Substitutions in a nanobody modelled against redox-active disulfide protein 2

The target is bacterial redox-active disulfide protein 2, modelled with this sequence: MVEAEAAKTIAGVKVLGSGCAKCHALEDATRAALAELHMETTIDHVTDFSQIATYGVMTTPALVVDDKVVSYGKVLKKDEAKALIQKVRG

The starting nanobody, numbered sequentially along its chain, is: QLQLVESGGGLVQAGGSLRLSCTASGSYDALGWFRQGPGKEREFVASIETRYGDTYYADSVKGRFTISRDNAKNTLYLQMNSLKSEDTAVYYCAAETPDYDGYPKFHWGKGTRVTVSS

A model of the two together, with the target as the first chain:
Amino acid sequence: MVEAEAAKTIAGVKVLGSGCAKCHALEDATRAALAELHMETTIDHVTDFSQIATYGVMTTPALVVDDKVVSYGKVLKKDEAKALIQKVRG
Amino acid sequence: QLQLVESGGGLVQAGGSLRLSCTASGSYDALGWFRQGPGKEREFVASIETRYGDTYYADSVKGRFTISRDNAKNTLYLQMNSLKSEDTAVYYCAAETPDYDGYPKFHWGKGTRVTVSS
């Protein structure tokens, strides 16, 4: 009970980056991956570098799944994002 | 072994300039400056990525501070112009190391103190 409800209230996918083309490409690939996995496709895009740095990241774009940084400094393709999401959630 | 050594801090009048340096030995994906003012938490100031040289700044320092890197000397710089009393802090050099398991990690220098007098 607590485990499942905590996962729903804490769970989230975030893209960290200034909003450039690379960040949008990562967001698009991640959204497609989530859709293929039949998961919630809402993605928070964090653009403020002061906030981004609190995740322990200075190289963007970065992907956060359920408070874990799973990739940084690169743009993932759909299947790469899918594999990383499954590694955290699966 | 990654090592970070800052220098260049000191006392400066408001409106003045100061340049901080950080020698950074080892391998890293990005270098940056953070600062901690009295009674405040450590905050991001500026960063530079090593591969493409992209730079980023906190809104509070944009237009006044410039981060740069001399690759031949493995040295990171922070040029601070138009200094304000709010810039008074201990400034830390930071390096982001690759962590292939998905956990990027910052390494921190010991810090250099900057005091801006009004």

All structures and effects on binding described here come from computational prediction, and none from laboratory measurement.

The S47->F variant probably binds much less strongly than the starting design. The binder's small S47 rests against target M58, and with phenylalanine in its place no reliable pose emerges. The likely reason is that there is too little room for an aromatic ring, and serine is retained.

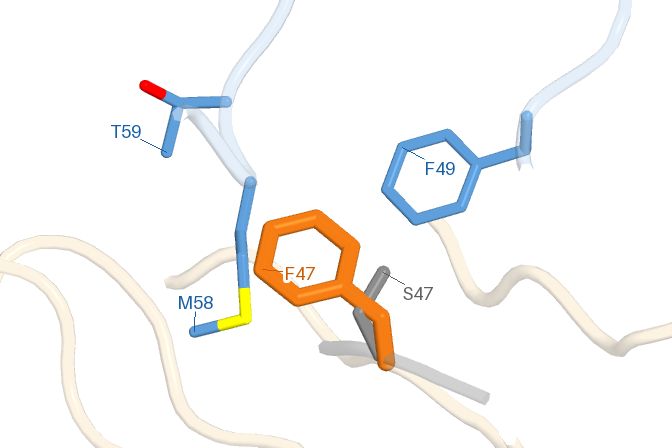
S47->F beside target F49, M58 and T59, with the old side chain in gray, the new one in orange and target residues in blue. The close-ups each come from a single predicted structure, whose polar contacts are dashed; the text goes by what most predictions agree on, which may be fewer bonds.

The predicted effect of A30->S is to strengthen binding greatly. Alanine only touches target M58, whereas serine keeps that contact and adds hydrogen bonds to the M58 backbone and to target T59. Binder D29 also comes to lie against T59. A small hydroxyl appears to satisfy polar groups that a methyl cannot, and this variant becomes the working design.

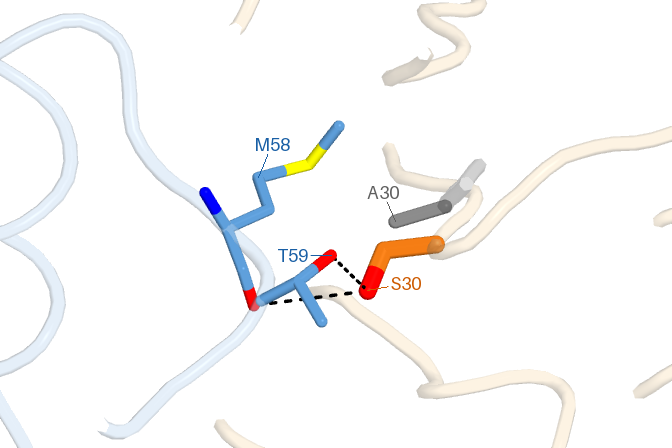
A30->S beside target M58 and T59.

Modelled with the target, the S30->V variant is seemingly a far weaker binder than the working design. It cannot be placed with confidence. Valine lacks the hydroxyl that bonds to target M58 and T59, and its branched side chain may also crowd the site.

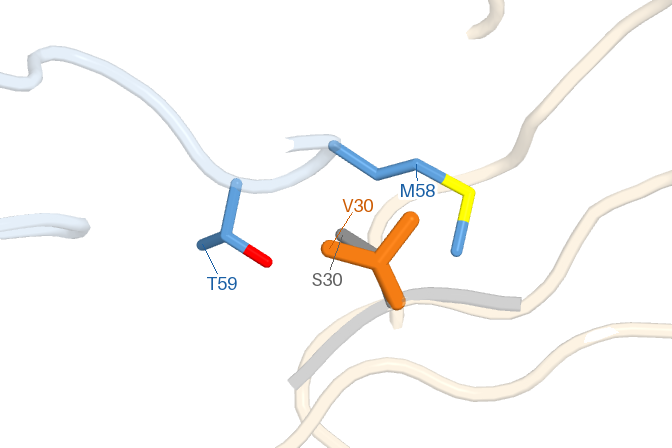
S30->V laid onto the earlier design's pose, with target M58 and T59.

With F106->D applied, binding is presumably much reduced. The binder's phenylalanine covers G56, V57 and M58 in a target loop, while the aspartate variant has no dependable pose. A short, charged side chain is probably a poor cover for this largely nonpolar patch.

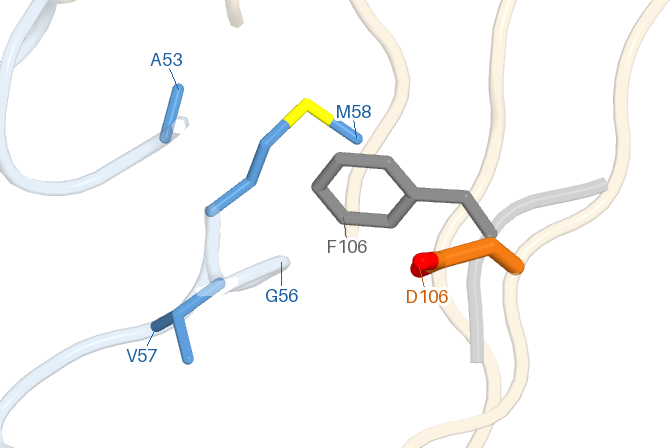
F106->D laid onto the earlier design's pose, with target A53, G56, V57 and M58.

Y103->V/P104->T is expected to weaken binding severely. In the working design, P104 sits against target V69 and Y72, and Y103 only grazes that strand. The variant yields no trustworthy complex. Losing the rigid, nonpolar proline ring is a plausible cause, although the effects of the two substitutions cannot be separated.

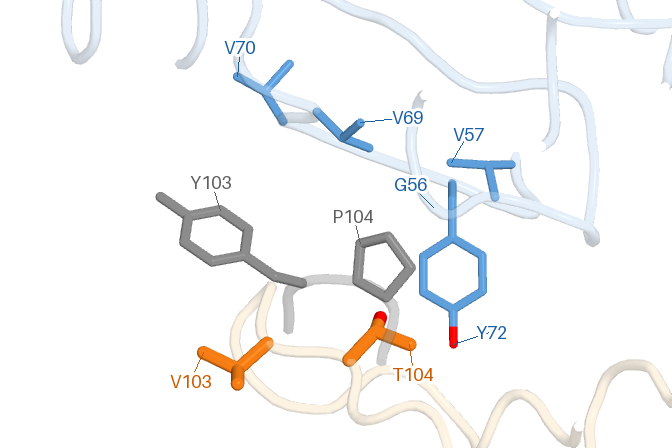
Y103->V/P104->T laid onto the earlier design's pose, with target G56, V57, V69, V70 and Y72.

Adding D29->G/L31->V to the binder should make binding much weaker. D29 lies against target T59 and Y72 and hydrogen-bonds to the tyrosine, whereas glycine makes no lasting contact. Binder residue 31 only brushes target M58 in either form, and binder S30 loses its bond to the M58 backbone. The contacts point toward the missing aspartate, but a contribution from L31->V cannot be excluded.

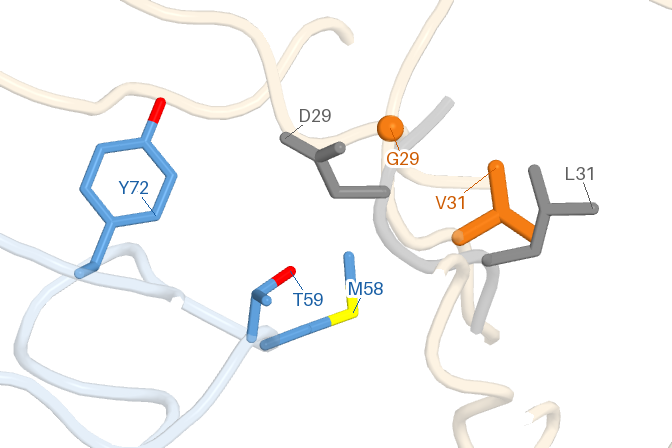
D29->G/L31->V beside target M58, T59 and Y72.

The S30->T variant probably binds far less strongly. Threonine still touches target M58 and bonds to T59, but the bond to the M58 backbone disappears. Binder D29 and S47 also stop resting against target Y72 and M58, respectively. A hydroxyl alone thus seems insufficient, since the extra methyl apparently disturbs the surrounding fit.

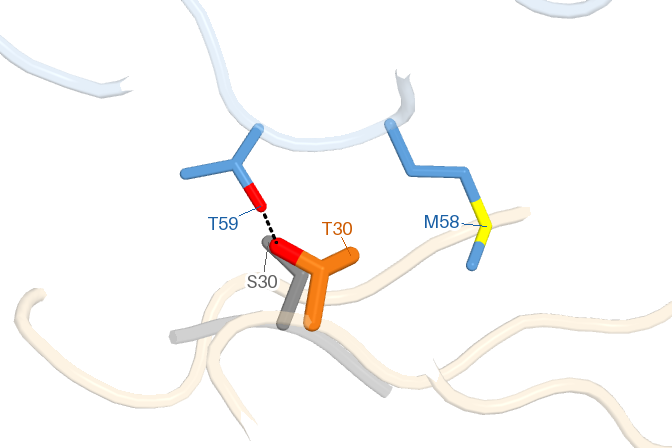
S30->T beside target M58 and T59.

The computed effect of F106->M is to leave binding about as it is. Methionine keeps the contacts with target G56 and M58 and gives up the one with V57. Set beside the aspartate result, this suggests that nonpolar bulk matters more here than aromaticity. The working design keeps F106.

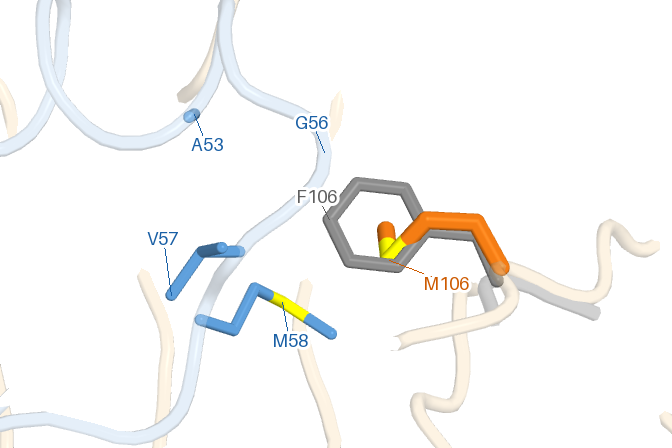
F106->M beside target A53, G56, V57 and M58.

In the model, the E96->Y variant appears to be a much weaker binder. The binder's glutamate lies against target V57, M58 and Y72, and hydrogen-bonds to the backbone of M58 and T59 and to the T59 side chain. Tyrosine gives no reliable pose, presumably because a bulky phenol cannot reproduce the way a carboxylate grips this loop.

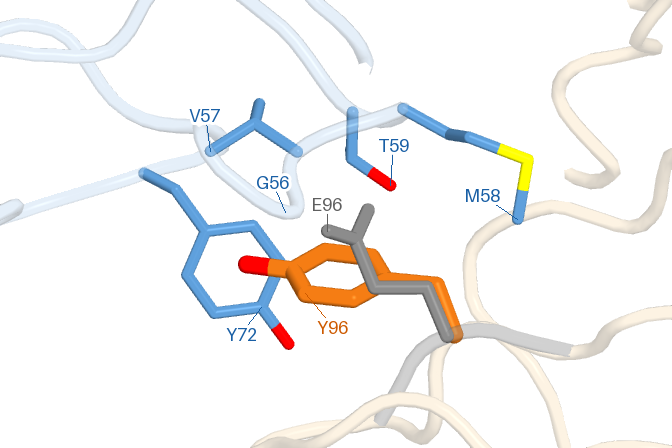
E96->Y laid onto the earlier design's pose, with target G56 to T59 and Y72.

With E96->F applied, predicted binding falls sharply. Phenylalanine has no side-chain group able to replace the hydrogen bonds to target M58 and T59, and the position of the binder becomes uncertain.

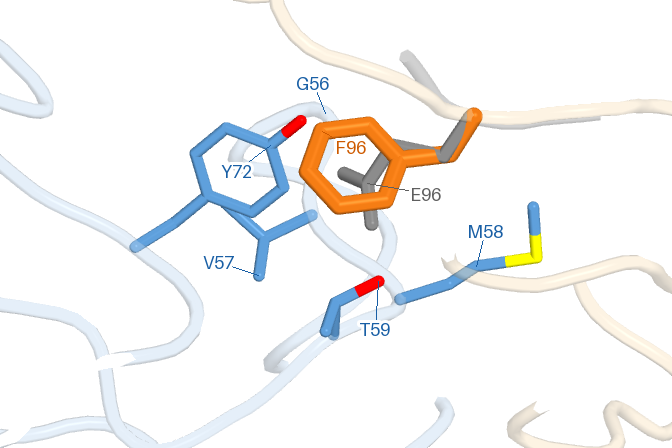
E96->F laid onto the earlier design's pose, with target G56 to T59 and Y72.

E96->L is expected to weaken binding greatly. No convincing complex forms, although leucine is much nearer to glutamate in size than the aromatic residues are. This points to the lost polar bonds with the target loop, more than to excess bulk, as the shared difficulty.

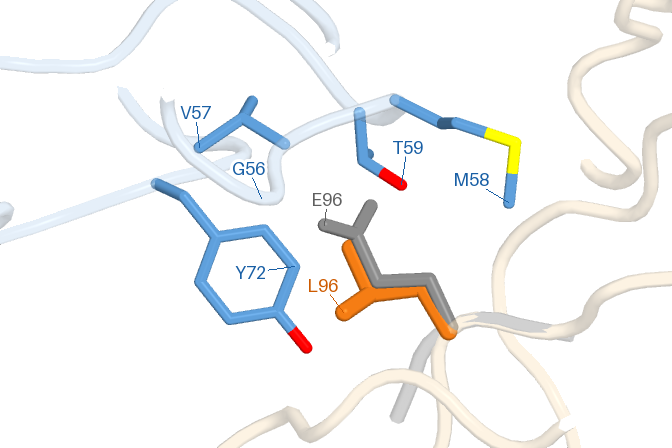
E96->L laid onto the earlier design's pose, with target G56 to T59 and Y72.

Introducing Y103->R should make binding tighter. Tyrosine skims target V69, V70 and Y72, and arginine is similarly peripheral, skimming V69 and Y72. The contacts do not explain the gain. Binder S30 even loses its bond to the target M58 backbone, which suggests that this bond is dispensable. R103 joins S30 in the working design.

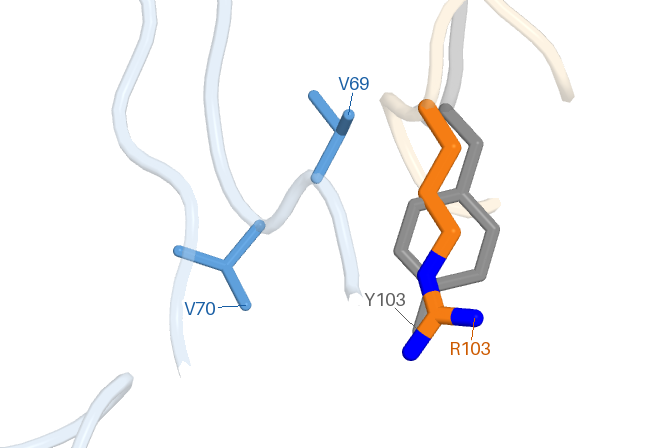
Y103->R beside target V69 and V70.

The Y56->H/E96->F variant probably binds much less strongly than this updated working design. Histidine preserves the tyrosine's contact with target F49. Phenylalanine touches the same target residues as glutamate did (V57, M58, T59 and Y72) but forms none of its hydrogen bonds. Binder S30 regains its bond to the M58 backbone, while binder S47 and P98 lose contact with M58 and Y72, respectively. The earlier result for E96->F alone could account for the decline, so the effect of Y56->H remains unknown.

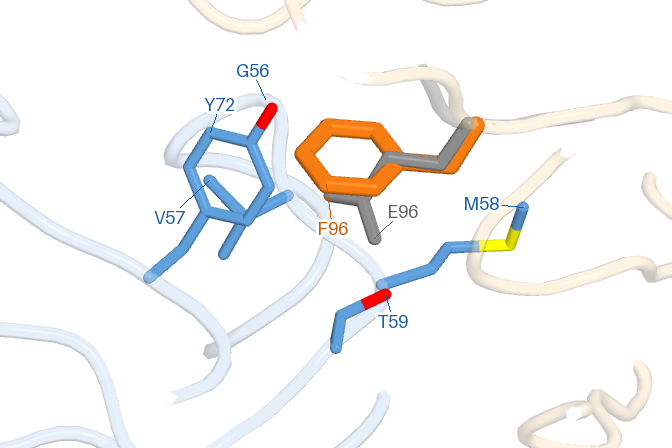
E96->F beside target G56 to T59 and Y72.

The predicted effect of E96->L, now made alongside R103, is to weaken binding greatly. The pose shifts, leaving leucine against target A53, G56, V57 and M58 without the glutamate's hydrogen bonds. Binder F34 reaches target F49, and binder F44 and S47 engage target T59, but binder D29 lets go of T59 and Y72. The new contacts apparently fail to compensate, and E96 may help to fix the binder's orientation.

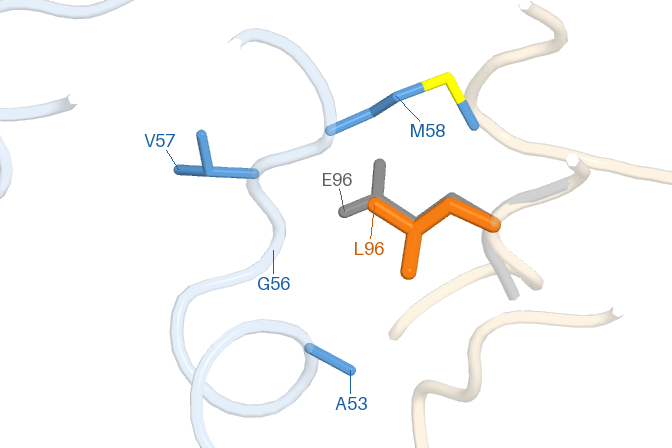
E96->L with the earlier binder laid onto the new pose, beside target A53, G56, V57 and M58.

Modelled in complex with the target, the Y28->S/D101->Y variant is seemingly a stronger binder. Neither position makes a persistent target contact before or after the change, and a hydrogen bond from the binder's T97 backbone to target Y72 is lost. An indirect effect on the binder's loops is possible, but the contacts offer no explanation, and neither substitution can be credited alone. Both are carried into the working design.

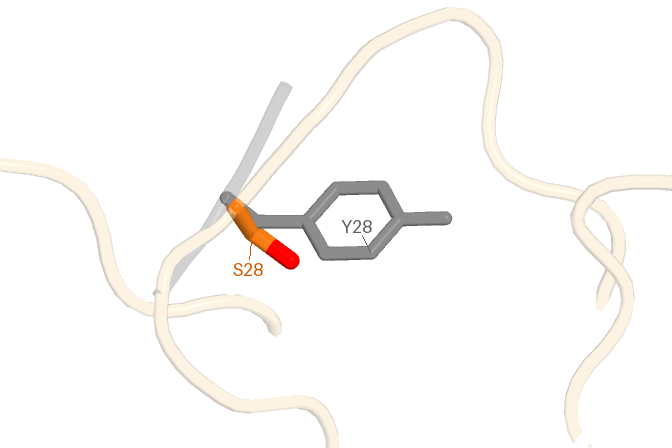
Y28->S, with no target residue near enough to be drawn.

With S30->V applied to this background, binding is presumably much reduced. Valine touches target M58 and T59 but cannot make the serine's hydrogen bond to T59, and neighbouring binder D29 loses its hold on target T59 and Y72. As with threonine, a side chain that branches close to the backbone seems to unsettle the adjacent contacts.

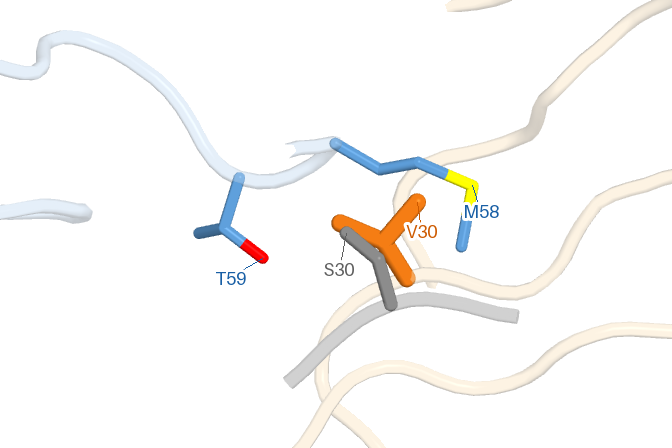
S30->V beside target M58 and T59.

F106->M, made in the present working design, is expected to leave binding essentially unchanged. Methionine again covers target G56 and M58 without reaching V57, consistent with a site that accepts either large nonpolar residue. The substitution is not carried forward.

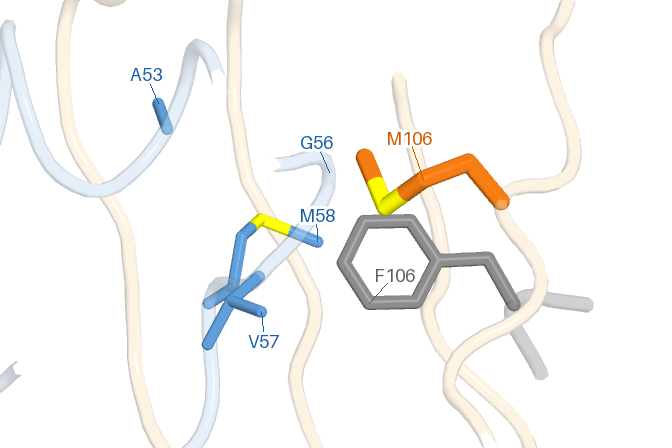
F106->M beside target A53, G56, V57 and M58.

Adding E96->L/F106->M should make binding far weaker. Leucine stays against target V57, M58 and Y72 but lacks the hydrogen bonds to the loop, and both it and binder D29 lose contact with target T59. Methionine again misses V57. Because F106->M alone is about neutral, the loss of glutamate is the probable cause.

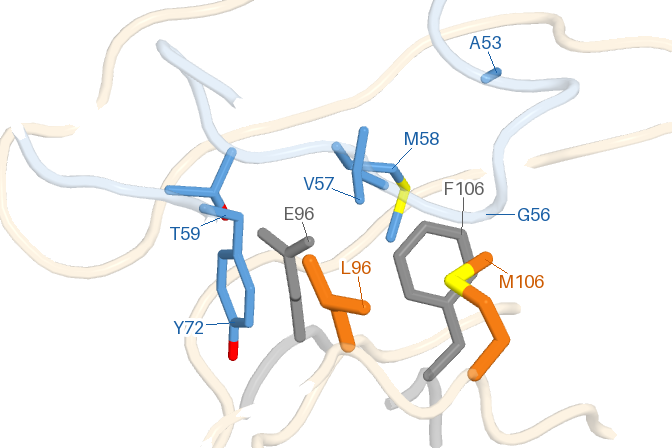
E96->L/F106->M beside target A53, G56 to T59 and Y72.

The R103->I/P104->V variant probably binds much less strongly. Binder R103 only brushes the target, whereas P104 rests on target G56, V57, V69 and Y72, and the variant has no credible pose. Valine is also nonpolar, so the shape or rigidity of proline may be what matters. However, both designs that replace it also put a branched residue at binder position 103, which could contribute.

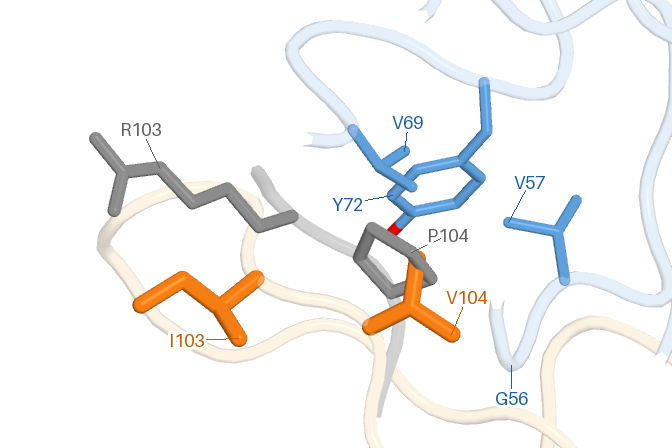
R103->I/P104->V beside target G56, V57, V69 and Y72.

The best design overall carries Y28->S/A30->S/D101->Y/Y103->R. It has a confidently modelled interface and is predicted to bind far more strongly than the starting nanobody. Its sequence is: QLQLVESGGGLVQAGGSLRLSCTASGSSDSLGWFRQGPGKEREFVASIETRYGDTYYADSVKGRFTISRDNAKNTLYLQMNSLKSEDTAVYYCAAETPDYYGRPKFHWGKGTRVTVSS

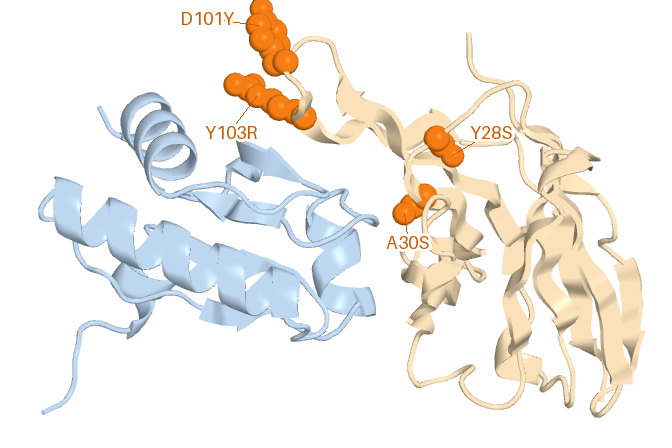
The whole final complex, with the target in pale blue, the binder in pale orange and the side chains that differ from the start as orange spheres.

The predictions favor a binder that meets the target loop from G56 to T60 with closely fitted polar groups and nonpolar cover around them. Glutamate is preferred at binder position 96, where it bonds to the loop backbone and to target T59. Position 30 does best with the small, unbranched serine, and the adjacent D29 appears to support the fit by bonding to target Y72. Position 106 calls for a large nonpolar residue, either phenylalanine or methionine, and proline is the safest choice at 104.

The favored interface also retains binder F34, F44 and Y56 against the target helix bearing F49, S50 and A53, and binder E49 bonded to the target T60 backbone, although none of these is varied alone. At the periphery, the predictions prefer binder R103 and the pairing of S28 with Y101, for reasons the contacts leave open. They argue against aromatic or nonpolar replacements at binder position 96, branching at 30, a bulky ring at 47 and aspartate at 106, and against the paired substitutions that remove D29 or P104.